User: The target is a response regulator from Marinilabiliaceae, possibly just one domain of it.

Target sequence: MTVHIISEDQVFITIIHRLLINRFGKVKYTKSRSFNEVKLMSENSVYDVILLDKFIAGTAPFELLSFLRNKKNILTPIFYFTINELDEVRALEVGANKVIIKPFVPSDLMDEVQLLNSNA

Starting minibinder: MSEEYEELEEEERLVNEVLDEFEENGIIDGELFLEFIEIATTARGGIKDPLKAFLEIIRERAQ

Expert: Every structure and effect described here comes from a computational model's assessment of the interface, not from measurement.

User: What do V15T, D20Y, F33Y and A40M do to the binder?

Expert: Together they are expected to hurt badly, leaving no reliable bound structure. In the starting binder's helix 1, V15 packs against target V11 and I15, and D20 forms a salt bridge with target R18. In helix 2, F33 rests on target P106 and A40 grazes the surface. Added polarity, lost charge or crowding could each be responsible.

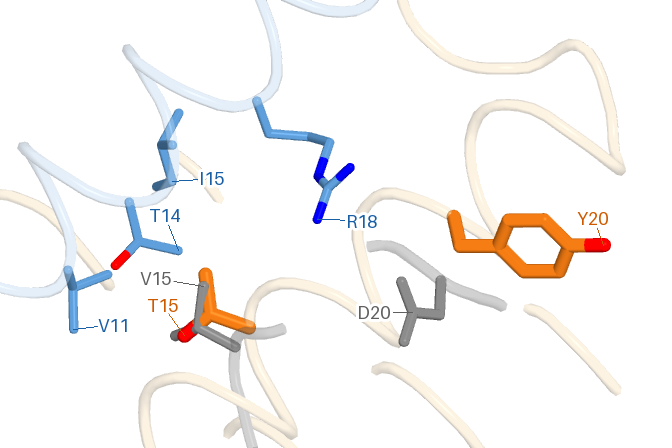
V15T and D20Y near target V11, T14, I15 and R18, with old side chains gray, new ones orange and target residues blue. Only one of the repeated predictions is pictured each time, with dashes for its possible hydrogen bonds; a bond that most other predictions lack is treated as absent in the text.

User: What about N16P with L34E?

Expert: This pair is also expected to hurt severely, and the model cannot place the binder with confidence. Proline removes N16's hydrogen bond to target R18 and probably distorts helix 1. Glutamate puts a charge where L34, in helix 2, meets the nonpolar target V105.

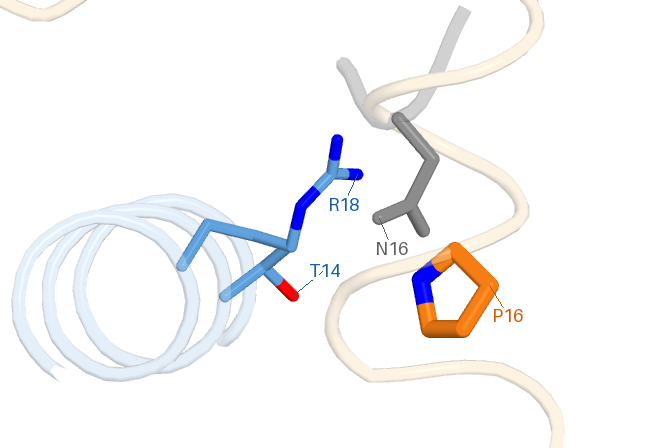
N16P, overlaid on the earlier pose, beside target T14 and R18.

User: And L19N, D29N and E38K?

Expert: They are expected to hurt greatly, with no dependable docking. Binder L19 packs on target I15 and R18, a job that suits a small, polar asparagine poorly. But E38K also reverses a charge against target P103, and D29N alters a loop near target S107, so the cause is uncertain.

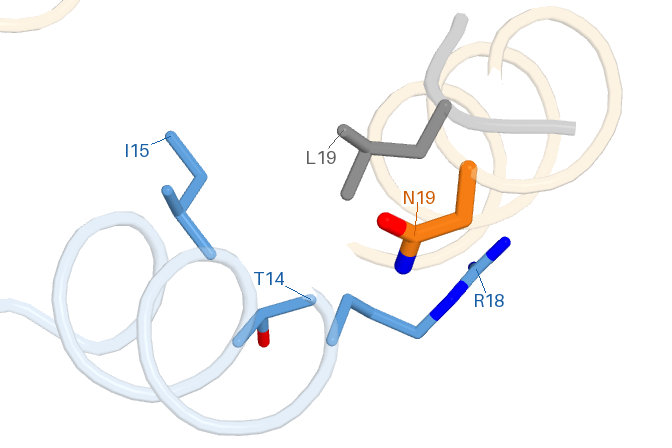
L19N, overlaid on the earlier pose, near target T14, I15 and R18.

User: How does a design with D20Y, D29H, L34Q and R44I fare?

Expert: It is expected to hurt. Q34 keeps the contact with target V105 and adds a hydrogen bond to the target's F104 backbone. However, Y20 gives up the bridge to target R18, I44 in the loop leaves target F55, and H29 makes no lasting contact. Helix 1 also loses contacts with target T14 and I15. The losses seem to outweigh the new bond.

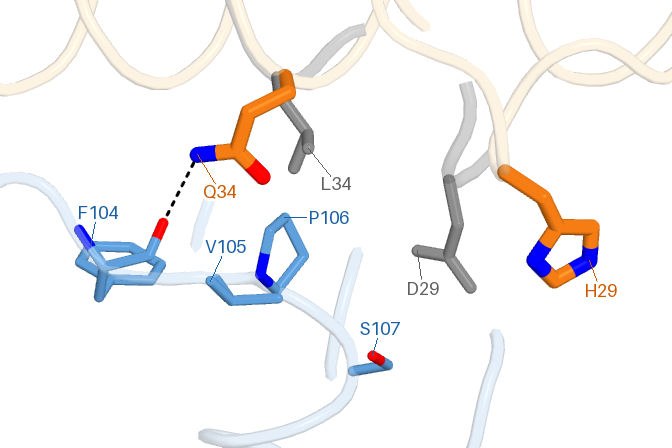
L34Q and D29H beside target F104, V105, P106 and S107.

User: What does I37W do alone?

Expert: It is expected to hurt sharply, and no convincing complex emerges. I37, in helix 2, lies against target F104 and P106. Tryptophan is hydrophobic too, but probably too bulky to fit there.

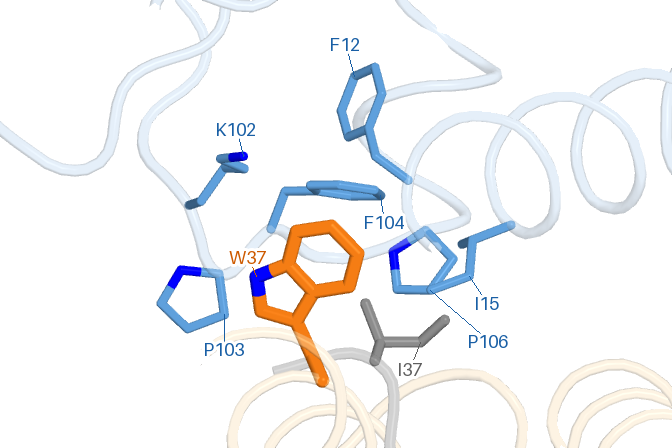
I37W among target F12, I15, F104 and P106.

User: How about E12Q and D29S?

Expert: The pair is expected to hurt. In helix 1, Q12 still packs on target Q10 and hydrogen-bonds to target T14, but lacks E12's bond to Q10. S29 has no stable contact. Each edit removes a negative charge, which may matter more than that one bond.

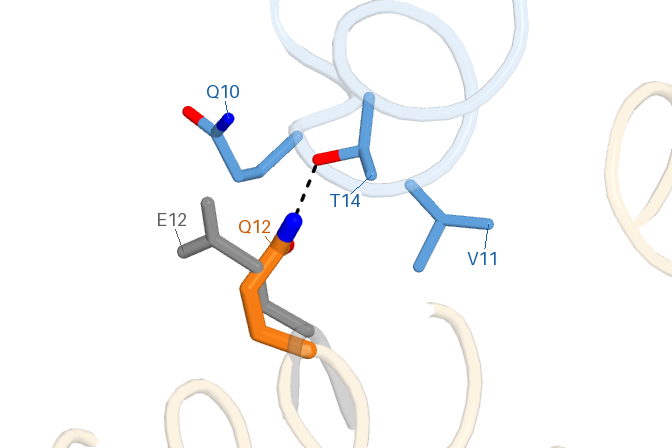
E12Q near target Q10, V11 and T14.

User: What happens with L19F?

Expert: It is expected to help, and this design becomes the current lead. F19 keeps leucine's packing on target I15 and R18 and also reaches target L19, while binder I37 and A40 settle against target I15. The larger ring seems to fill out this hydrophobic patch.

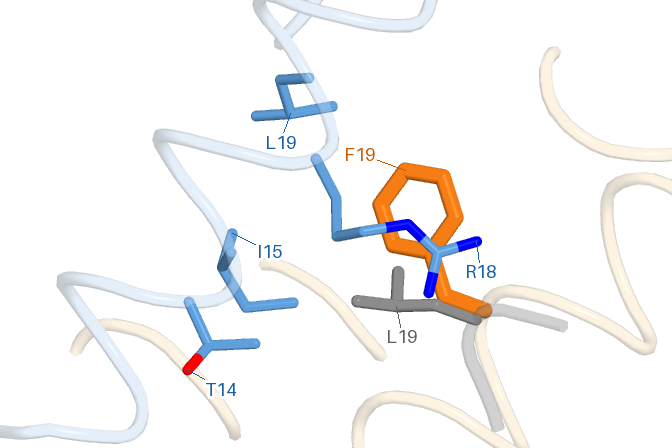
L19F against target T14, I15, R18 and L19.

User: What if E9L, E11A, I47L and I58V are added?

Expert: Relative to the current lead, they are expected to hurt. Loop residue L47 packs more closely on target V11, and binder L8 meets target Q10. Binder position 11 still only brushes the target, while 9 and 58 stay clear of it. These contacts don't explain the decline.

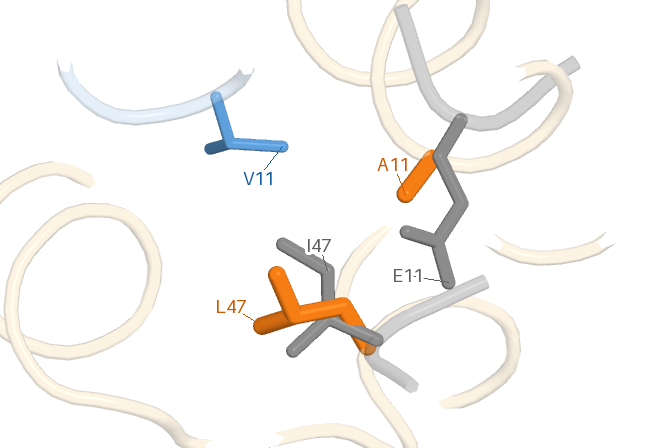
I47L and E11A around target V11.

User: And E12D with R44F?

Expert: These are expected to hurt heavily, leaving the binder's position unresolved. Aspartate shortens the side chain that bonds to target Q10 and T14. Phenylalanine replaces a charged loop residue lying lightly against target D9 and F55. This design cannot separate their effects.

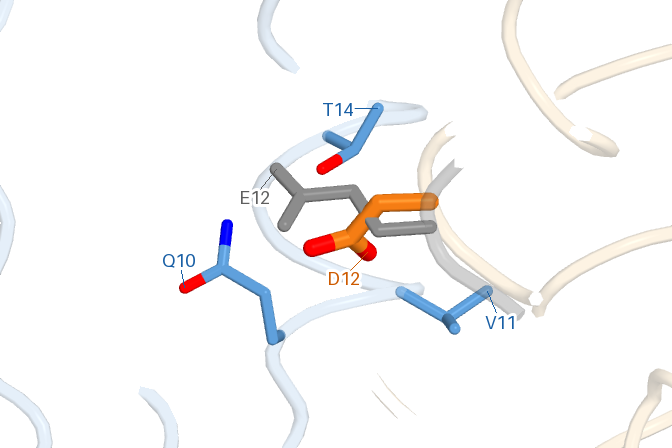
E12D, overlaid on the earlier pose, near target Q10, V11 and T14.

User: What about N16L, I37V, E38V and R44Y?

Expert: The set is expected to hurt a great deal, with no trustworthy complex. Leucine cannot replace N16's side-chain hydrogen bond to target R18. The valines shrink residues touching target I15, P103, F104 and P106, and binder position 44 loses its charge. No single edit can be blamed.

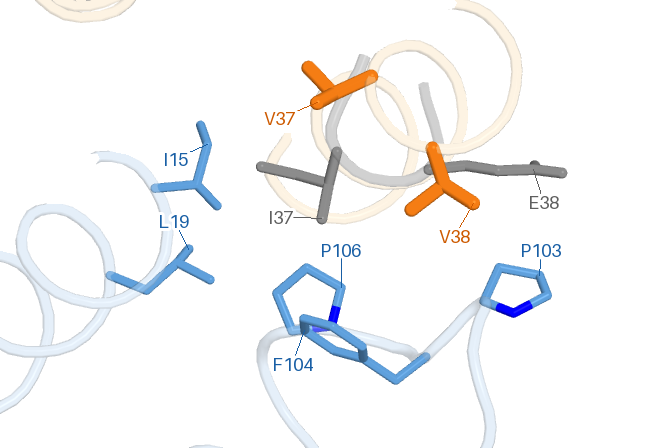
I37V and E38V, overlaid on the earlier pose, near target I15, P103, F104 and P106.

User: How do E12H, E23M, I37E and A40I turn out?

Expert: Again the edits are expected to hurt severely, and the docking is uncertain. They remove acids that bond to target Q10, T14, R18 and N22, put a charge against the hydrophobic target F104 and P106, and add bulk beside target I15. Any of these could be costly.

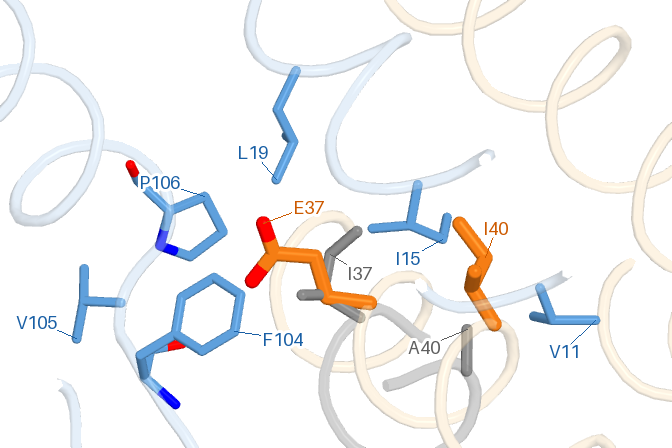
I37E and A40I, overlaid on the earlier pose, near target V11, I15, F104 and P106.

User: What about L34N and I47L?

Expert: They are expected to make little difference, so the current lead stays. N34 packs on target P106, as L34 does in the lead, and L47 moves closer to target V11. Binder position 34 apparently tolerates a small, neutral polar residue.

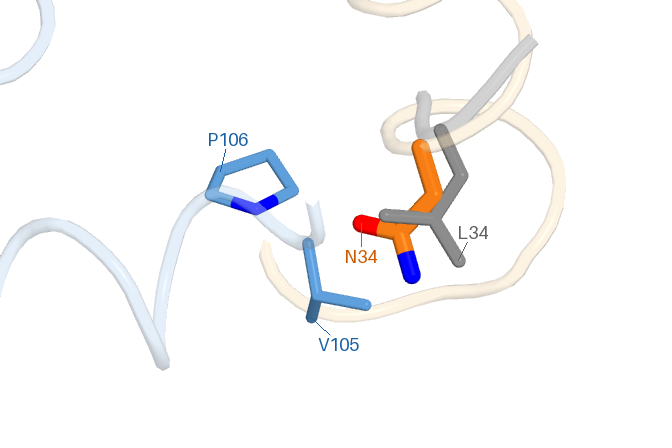
L34N beside target V105 and P106.

User: And N16H, I28L, L34N and I37V together?

Expert: This combination is expected to help, and all four edits enter the current lead. H16 keeps asparagine's hydrogen bonds to target R18 and adds packing on target T14 and R18, a plausible but unisolated source of the gain. N34 stays on target P106, and loop residue L28 still skims target N22. V37 holds target F104 and P106 but loses I15, while F19 trades target I15 for N22.

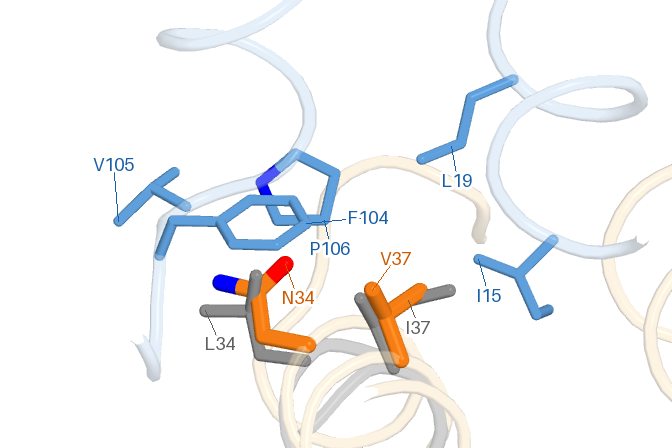
I37V and L34N near target I15, F104, V105 and P106.

User: What do D20E and L28T do?

Expert: They are expected to hurt considerably. E20 keeps the charge but loses the salt bridge to target R18, and H16 loses its backbone hydrogen bond to the same arginine. T28 drifts from target N22. Side-chain length may matter at binder position 20, though the loop edit could contribute.

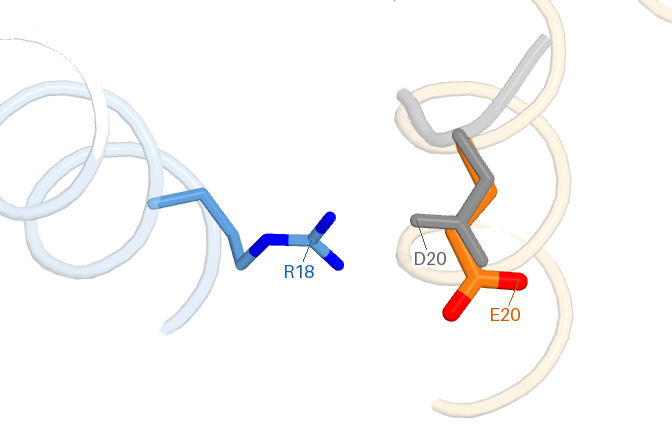
D20E beside target R18.

User: What about F36I?

Expert: That edit is expected to hurt. From helix 2, F36 reaches target I15, whereas isoleucine makes no lasting contact. F19 shifts from target N22 back to I15, and binder V15 loses target V11. The ring's reach appears to support the surrounding packing.

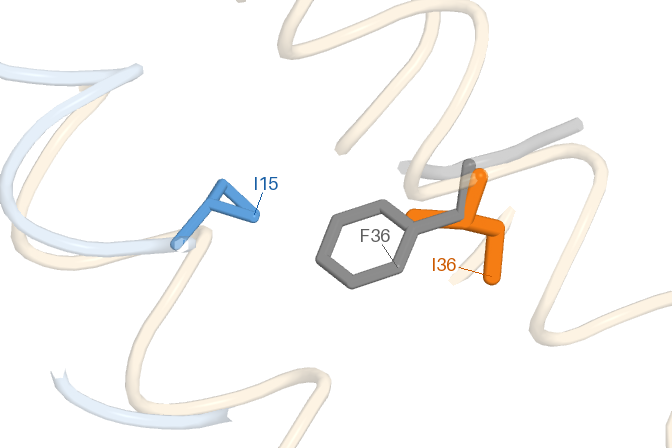
F36I beside target I15.

User: How does L8E with E12D fare?

Expert: The pair is expected to help, and it joins the current lead. Binder L8, in helix 1, has no regular contact, but glutamate there packs on target Q10 and forms a salt bridge with target R33. D12 keeps its packing on Q10 and its bond to target T14, losing the bond to Q10. F19 and E23 let go of target N22. The new bridge may outweigh those losses, and aspartate is evidently tolerated here, unlike in the design with R44F.

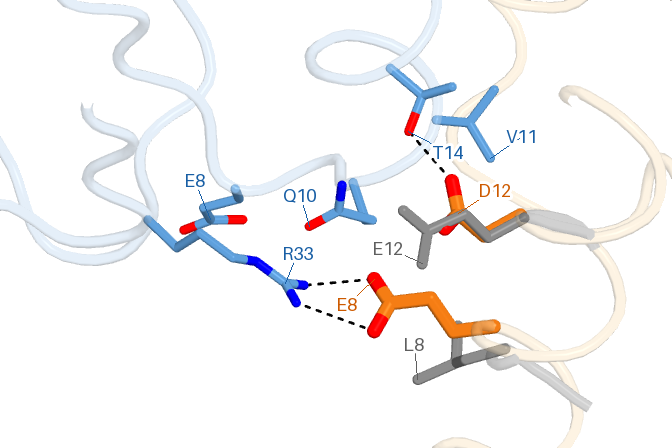
E12D and L8E near target Q10, T14 and R33.

User: And E23S with T41M?

Expert: Those are expected to hurt. S23 loses the salt bridge to target R18. In helix 2, T41 packs on target F12, I15 and F104 and makes a backbone hydrogen bond with target K102, whereas M41 keeps only F104. Either loss could account for the result.

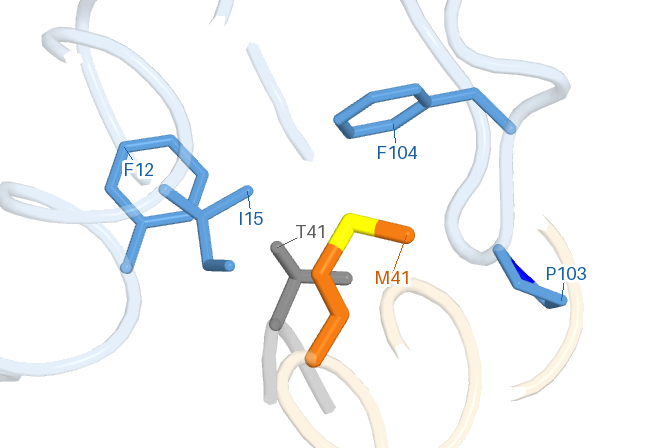
T41M among target F12, I15, P103 and F104.

User: What about Y5E, I27M and A40S?

Expert: They are expected to help, giving a new current lead. S40 packs on target I15 as alanine does, and V37 regains that residue. Binder positions 5 and 27 make no sustained contact before or after, so the contacts explain little of the gain.

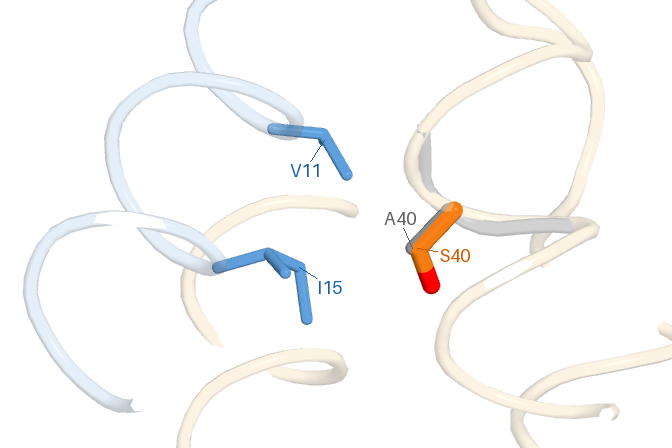
A40S near target V11 and I15.

User: Which design is best overall?

Expert: This last one, whose interface is confidently modelled and predicted to be far better than the starting one. It carries Y5E, L8E, E12D, N16H, L19F, I27M, I28L, L34N, I37V and A40S.

Final sequence: MSEEEEEEEEEDRLVHEVFDEFEENGMLDGELFNEFVEISTTARGGIKDPLKAFLEIIRERAQ

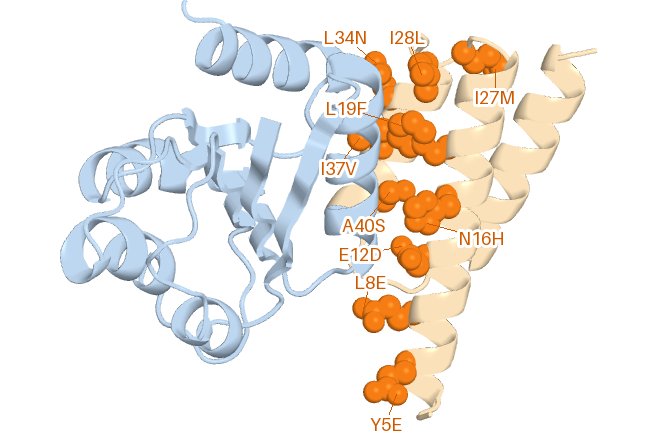
The final complex, with the target pale blue, the binder pale orange and side chains that differ from the start as orange spheres.

User: What does this target want from a binder?

Expert: The predictions favor close hydrophobic packing bordered by acids. Binder V15, F19, F33, F36, V37 and T41 cover target V11, F12, I15, L19, F104 and P106. Aromatic rings suit binder positions 19 and 36, while 37 favors a modest aliphatic residue, 40 a small one and 41 threonine.

At the polar edge, binder H16, D20 and E23 engage target R18, while binder E8 pairs with target R33 and D12 bonds to target T14.

The predictions argue against tryptophan at binder position 37 and isoleucine at 36. Less certainly, since those edits come in groups, they disfavor removing these acids, lengthening D20, replacing R44, putting proline in helix 1 or placing a charge against the hydrophobic patch.